A binder for the SciE-type virulence protein of Achromobacter faces a chemically mixed site. Aromatic and aliphatic side chains lie among small hydroxyl-bearing residues and many carboxylates, so covering the nonpolar surface also means accommodating polar groups that give up their water reluctantly.

Target sequence: MPPIDDQIAKPRDSLRHLLGGRTLAAAIDDAAIQLRKQPAHVSLRWLLFQLLCLEGDWPRALKQLQVWASLDTDHLREAQMLRELLRAESYRAEVMKGRKQPGWLDEPPAWTSLLSQAAAALAGAHPEYADDLRRRALDNAPDAPGHANPGTGFSWISDSDTRLGPICELMFSGGYRWVPFACIASLSFPPVARALDLIWRPCKVTLHDNTVLSTYMPSRYPLIQGETDAQKLGAVTVWHDRSETTVTGVGQRTWITDSGEIGMLNVLSMHFEGQSIEVA

The starting design, a 72-residue minibinder: GASEEQKEAILREAKKILDENADDPVEGLFKVLKLAREATGSFSAVLQINSLFRENGRLDVEEVLEIIAKAL

The two are predicted to dock like this:
């Protein structure tokens, strides 16, 4: 089996030597040891912050972010944005466990409310009721035909994770929101360039009403426990059947279409067909 | 609602797709997912079929037909 650096580097060349053949834990320890000797080393502090985010050690990541922010006033705006992402990630974990409701752009379509209710029903130990709600939600979800670049056209798209179906998770304006693909005219991502992009990719969202949102889209499914380094870094995804209608992922976000699977880290843009206006 | 004749025709086409693509199960998967979404209007059915493929590395014809039939 290839080293984890090779698994990451194949699709994301800029990250070819992120771990240098080490485990994620070893890379974290090495960075922490060097920072004890050079506590004001800016780029190493930034690396440690990113590695801790990949690990999912959010308390230590926040501490490193605060130090990084203190080292240069030019970091303060980005540090504030990253603190908001950490808070949104914590909220996302609760939503995906069925303990909280997601945010929305507007009043949600009924099918999206049913999907969040299914998560709550499963959390409440009512798996058959959760299955019914999820089936009804997903069966009322609209197609969002479009195309991916790189990639091909498709007549419909869904997240492979049934907690979401044809919903995008978006983080912006200090919040965590579910936005159906059907509301989206386009998605645009910069090429993957830094380790944080394996967790949250910057994403410009244009809605069908031409509203433009500067967001982040989570690049991996929420961590649970016992993940491998490859899963944490989005080099692989594993799937768990939780019930008849419930399949959850650990690893890189993967969309399914009628034309093929799409790994989120491989996409630069998506464009969706507009709604037709009928002339009376 | 599809008529019983329409349901039988859909199931026959799904079986034909799976049989014709037995030596290329990834191609069979995406062809049957396309048929299933069009015929049933069900993302639940689509995601269930995809999960079977991920679990087994192939699609059992009878299990796929059962999922589609339930969604019709």
């Amino acid at each position: 089996m290839p080293p984890i650096d090779d698994q990451i580097a194949k699709p994301r060349d800029s990250l070819r030597h992120l771990l240098g053949g080490r485990t994620l834990a070893a890379a974290i320890d090495d960075a922490a040891i060097q920072l004890r000797k050079q506590p004001a080393h800016v780029s190493l502090r930034w690396l440690l912050f990113q590695l801790l985010c990949l690990e999912g050690d959010w308390p230590r990541a926040l501490k490193q972010l605060q130090v990084w922010a203190s080292l240069d006033t030019d970091h303060l705006r980005e540090a504030q944005m990253l603190r908001e992402l950490l808070r949104a990630e914590s909220y996302r974990a609760e939503v995906m466990k069925g303990r909280k409701q997601p945010g929305w752009l507007d009043e949600p379509p009924a099918w999206t409310s049913l999907l969040s209710q299914a998560a709550a029903a499963l959390a409440g130990a009512h798996p058959e009721y959760a299955d019914d709600l999820r089936r009804r939600a997903l069966d009322n979800a609209p197609d969002a035909p479009g195309h991916a670049n790189p990639g091909t056209g498709f007549s419909w798209i869904s997240d492979s994770d049934t907690r979401l179906g044809p919903i995008c998770e978006l983080m912006f304006s200090g919040g965590y929101r579910w936005v159906p693909f059907a509301c989206i005219a386009s998605l645009s991502f910069p090429p993957v360039a830094r380790a944080l992009d394996l967790i949250w990719r910057p994403c410009k969202v244009t809605l069908h009403d031409n509203t433009v949102l500067s967001t982040y889209m989570p690049s991996r499914y929420p961590l649970i426990q016992g993940e491998t380094d490859a899963q944490k870094l989005g080099a692989v995804t594993v799937w768990h059947d939780r019930s008849e209608t419930t399949v959850t992922g650990v690893g890189q976000r993967t969309w399914i279409t009628d034309s093929g699977e799409i790994g989120m880290l491989n996409v630069l843009s998506m464009h969706f067909e507009g709604q037709s206006i009928e002339v009376a | 609602g599809a008529s019983e004749e329409q349901k039988e025709a859909i199931l026959r086409e799904a079986k034909k797709i799976l049989d014709e693509n037995a030596d290329d199960p990834v191609e069979g998967l995406f062809k049957v997912l396309k048929l299933a979404r069009e015929a049933t209007g069900s993302f639940s059915a689509v995601l269930q079929i995809n999960s079977l493929f991920r679990e087994n590395g192939r699609l059992d014809v009878e299990e796929v037909l059962e999922i589609i039939a339930k969604a019709l």

All structures and binding outcomes here are computed, and none is measured. The binder meets the target with its second and third helices and the loop between them. Each trial modifies the incumbent, the best design so far.

## Trial 1: F30L and L33G

Both substitutions lie in the binder's second helix, where F30 rests against target I256 and G260, and L33 against W156 and I256. Predicted binding by the variant trails far behind the incumbent's. L30 reaches only target S259, G33 scarcely grazes W156, and binder K34 loses target D258. Stripping nonpolar cover probably accounts for the loss, and glycine may also weaken the helix, but the two changes cannot be separated.

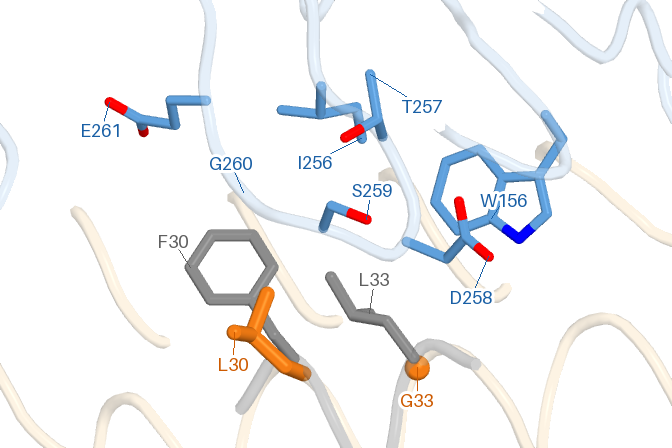
F30L and L33G near target W156, I256, S259 and G260, with old side chains gray, new ones orange and target residues blue. Dashes in these pictures mark polar contacts in a single prediction; the discussion ignores those that don't recur across predictions.

## Trial 2: S51I

S51, in the binder's third helix, hydrogen-bonds to target D241. The computed outcome for S51I, relative to the incumbent, is a loss. Isoleucine finds target V247 but gives up the hydrogen bond, while binder R37 and F43 also shed contacts. A new nonpolar contact apparently does not repay depriving a carboxylate of its partner.

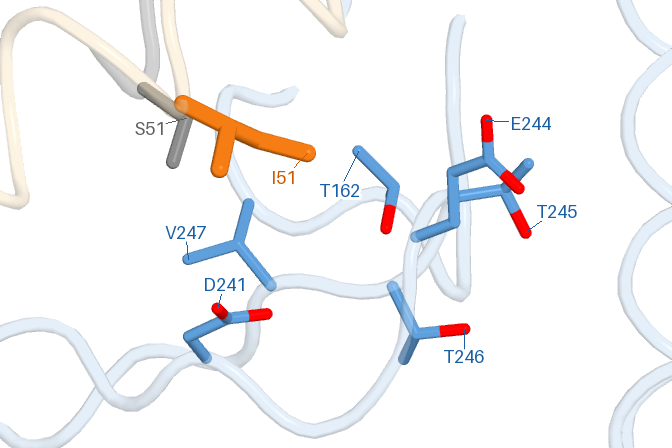
S51I near target D241 and V247.

## Trial 3: S42A and N50L

The binder's loop residue S42 hydrogen-bonds to target D139, and N50, in the third helix, lies against target I256. Per the model, S42A with N50L probably impairs recognition. Both new residues touch the same partners, but alanine cannot reproduce the serine's hydrogen bond. That is a plausible cause, although the leucine may contribute.

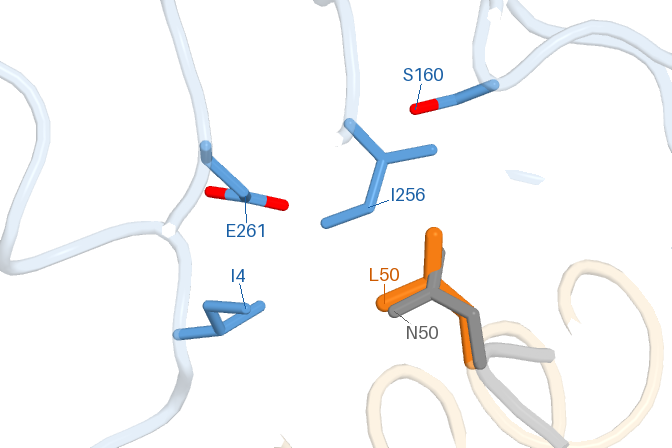
N50L near target I256, S160 and E261.

## Trial 4: S44K and Q48H

Early in the binder's third helix, S44 touches target R135 and L138 and hydrogen-bonds to D139 through its backbone; Q48 just brushes target E244. S44K with Q48H is expected to make the binder inferior to the incumbent. K44 extends to target E244 and T245 but loses the backbone bond, and H48 settles against E244. The missing bond, or a positive charge beside target R135, could be responsible, though neither substitution is tested alone.

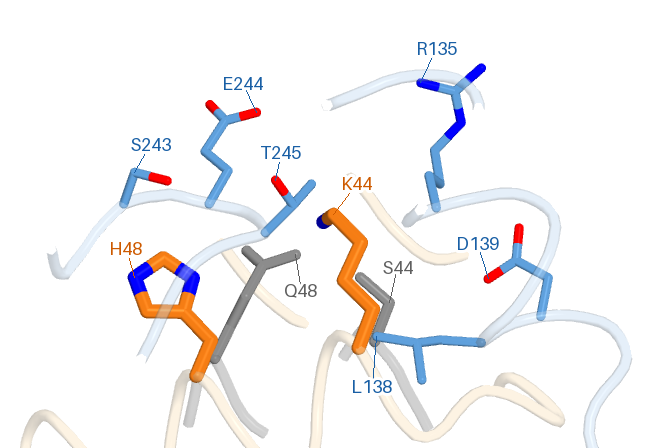
S44K and Q48H near target R135, L138, D139 and E244.

## Trial 5: F43L

F43, also in the binder's third helix, nestles among target L138, A141, W156, S158 and P166. Modelled binding by the F43L variant resembles the incumbent's. Leucine keeps these partners except A141 and gains a backbone hydrogen bond to D139, while several second-helix contacts lapse. The pocket seems to accept aliphatic as well as aromatic bulk. With no advantage gained, F43 stays.

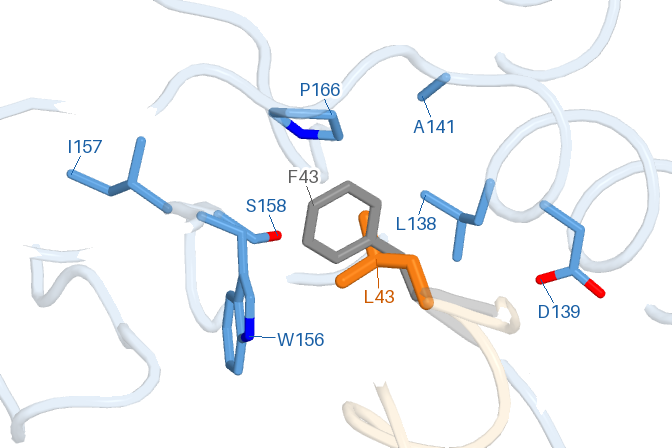
F43L among target L138, A141, W156, S158 and P166.

## Trial 6: L47I and R54L

Further along that helix, binder L47 touches target T162, while binder R54 hydrogen-bonds to target S160, leans on W239 and forms a salt bridge with E261. The predicted outcome for L47I with R54L is a large loss against the incumbent. I47 adds target V247, but L54 retains only W239. Removing arginine's polar interactions is the likelier cause, though β-branching at position 47 may also cost something.

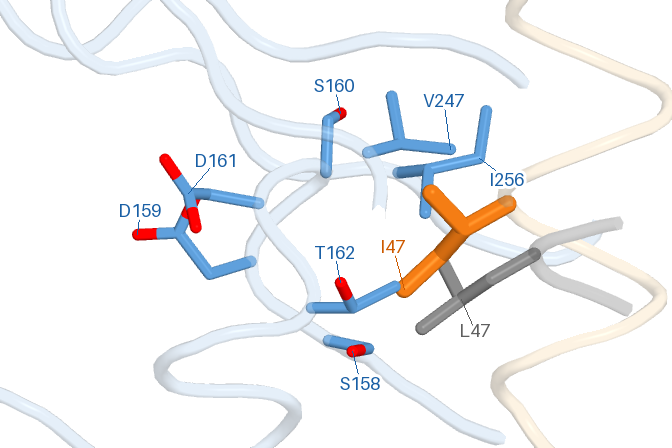
L47I near target S160, T162 and V247.

## Trial 7: K34R and S44N

Binder K34, in the second helix, rests against target D258; binder S44 sits by target R135, L138 and D139. Per the model, K34R with S44N probably enhances recognition. R34 adds a hydrogen bond to the backbone of D258, N44 touches target L138 and T245, and binder F43 gains a backbone-to-backbone bond with L138. Arginine's reach and multiple donors may help, as may a compact, neutral residue at 44, but the credit is joint. This variant becomes the incumbent.

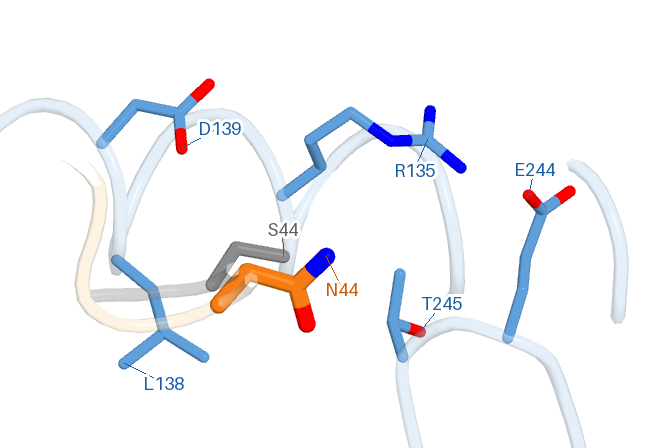
S44N near target R135, L138, D139 and T245.

## Trial 8: K16R

K16, in the binder's first helix, has no lasting contact with the target. K16R is expected to leave the binder on par with the incumbent. Arginine likewise finds no partner, as might be anticipated for a charge-conserving change away from the interface. K16 remains.

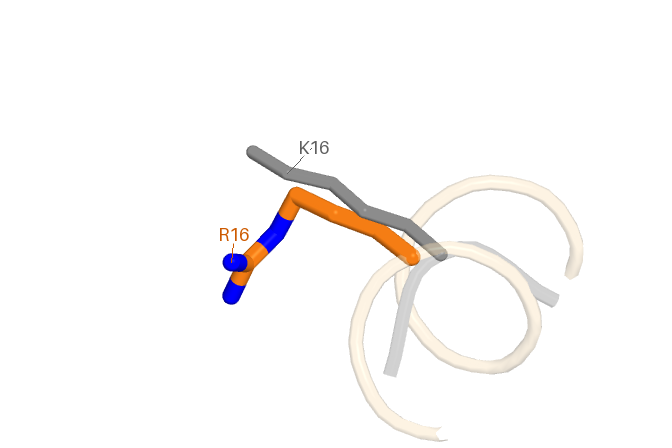
K16R, with no target residue near enough to draw.

## Trial 9: L47H

In the incumbent's third helix, L47 lies against target S160 and T162. Predicted binding by the L47H variant surpasses the incumbent's. Histidine keeps both contacts and adds a hydrogen bond to target S158. Binder R34 also gains a salt bridge with target D258, although a few contacts, including F43's backbone bond, disappear. An imidazole probably suits this hydroxyl-lined patch because it both fills space and hydrogen-bonds. H47 joins R34 and N44 in the new incumbent.

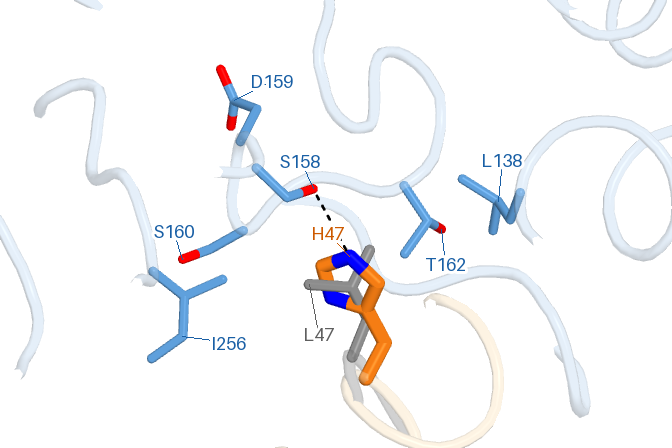
L47H near target S158, S160 and T162.

## Trial 10: K16R with H47 present

K16R is tried again, with binder K16 still out of steady contact with the target. The computed outcome, relative to the new incumbent, is a wash. R16 again engages nothing, suggesting that the interface is indifferent to this exchange, and lysine is kept.

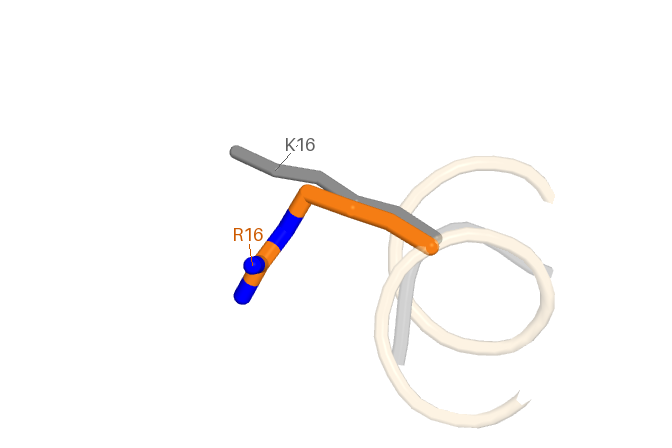
K16R, again with no target residue within drawing range.

## Trial 11: E38Q

E38, in the binder's second helix, has no persistent target partner. Per the model, E38Q probably leaves recognition intact. Glutamine has no partner either, though binder F43 regains its backbone bond with target L138. Even opposite an acidic site, removing this unengaged negative charge brings no evident benefit, so E38 stays.

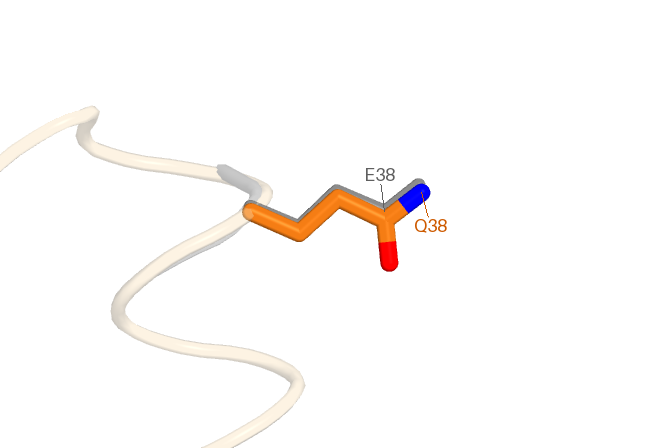
E38Q, with no target residue close enough to show.

## Trial 12: S42P

The binder's loop serine still hydrogen-bonds to target D139. S42P is predicted to make the binder far inferior to the incumbent. Proline merely touches D139, and binder N44 shifts from target T245 to R135. Like alanine earlier, proline lacks the hydroxyl; it also has no backbone NH and constrains the loop, which may explain the larger penalty.

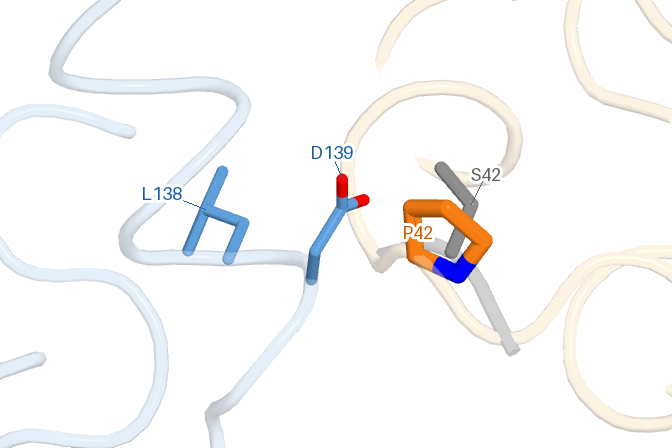
S42P beside target L138 and D139.

## Trial 13: L29Y and E38Q

Neither L29 nor E38, both in the binder's second helix, steadily contacts the target. Modelled binding by the L29Y/E38Q variant trails the incumbent's. Y29 only grazes target I256, binder F30 loses its contact with that residue, and Q38 remains unengaged. Since E38Q alone appears neutral, suspicion falls on the tyrosine.

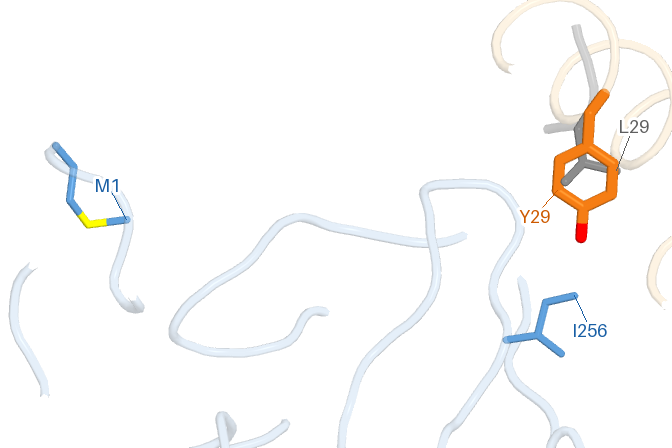
L29Y near target M1 and I256.

## Trial 14: L29Y

Here L29Y is the sole substitution, replacing the same unengaged binder leucine. The predicted outcome against the incumbent is a loss. Y29 again skims target I256 while binder F30 loses it, and binder R34 forfeits its salt bridge with target D258. The larger ring probably unsettles its neighbours while contributing little itself.

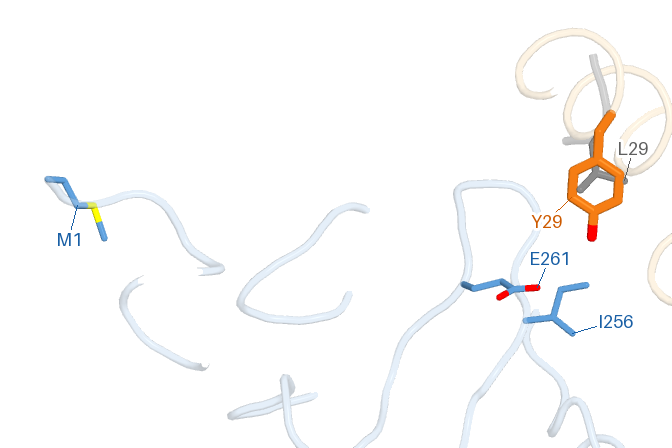
L29Y near target M1, I256 and E261.

## What the target wants

The best design overall comes from trial 9 and carries K34R, S44N and L47H. Its predicted binding is far better than the starting design's, and its interface is modelled with confidence.

Final sequence: GASEEQKEAILREAKKILDENADDPVEGLFKVLRLAREATGSFNAVHQINSLFRENGRLDVEEVLEIIAKAL

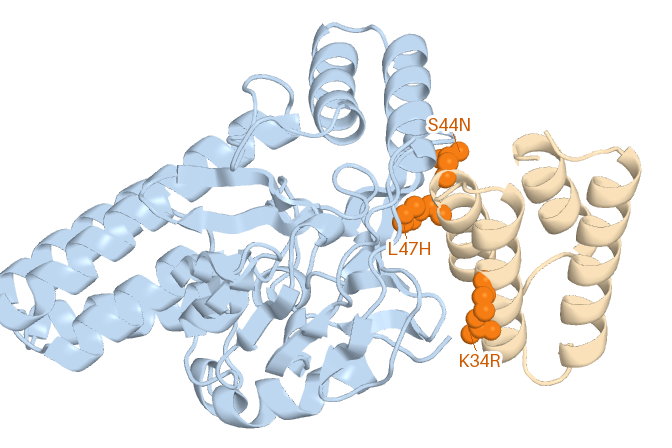
The final complex, with the target pale blue, the binder pale orange and side chains that differ from the start as orange spheres.

The predictions favor a nonpolar core of binder F30, L33, F43 and V46 covering target L138, W156 and I256, with leucine tolerated at 43. Around it they favor donors matched to the target's carboxylates: binder R34 to D258, R37 to D143, S42 to D139, S51 to D241 and R54 to E261. V46 and R37 are never varied, so their roles rest on modelled contacts alone. Histidine at binder position 47, bonding to target S158, has the clearest support; asparagine at 44 is supported only together with R34.

The predictions disfavor shrinking binder positions 30 and 33 together, tyrosine at 29, lysine at 44 combined with histidine at 48, and proline at 42. Every variant that trades a polar partner of a target carboxylate at binder position 42, 51 or 54 for a nonpolar side chain is predicted to bind worse.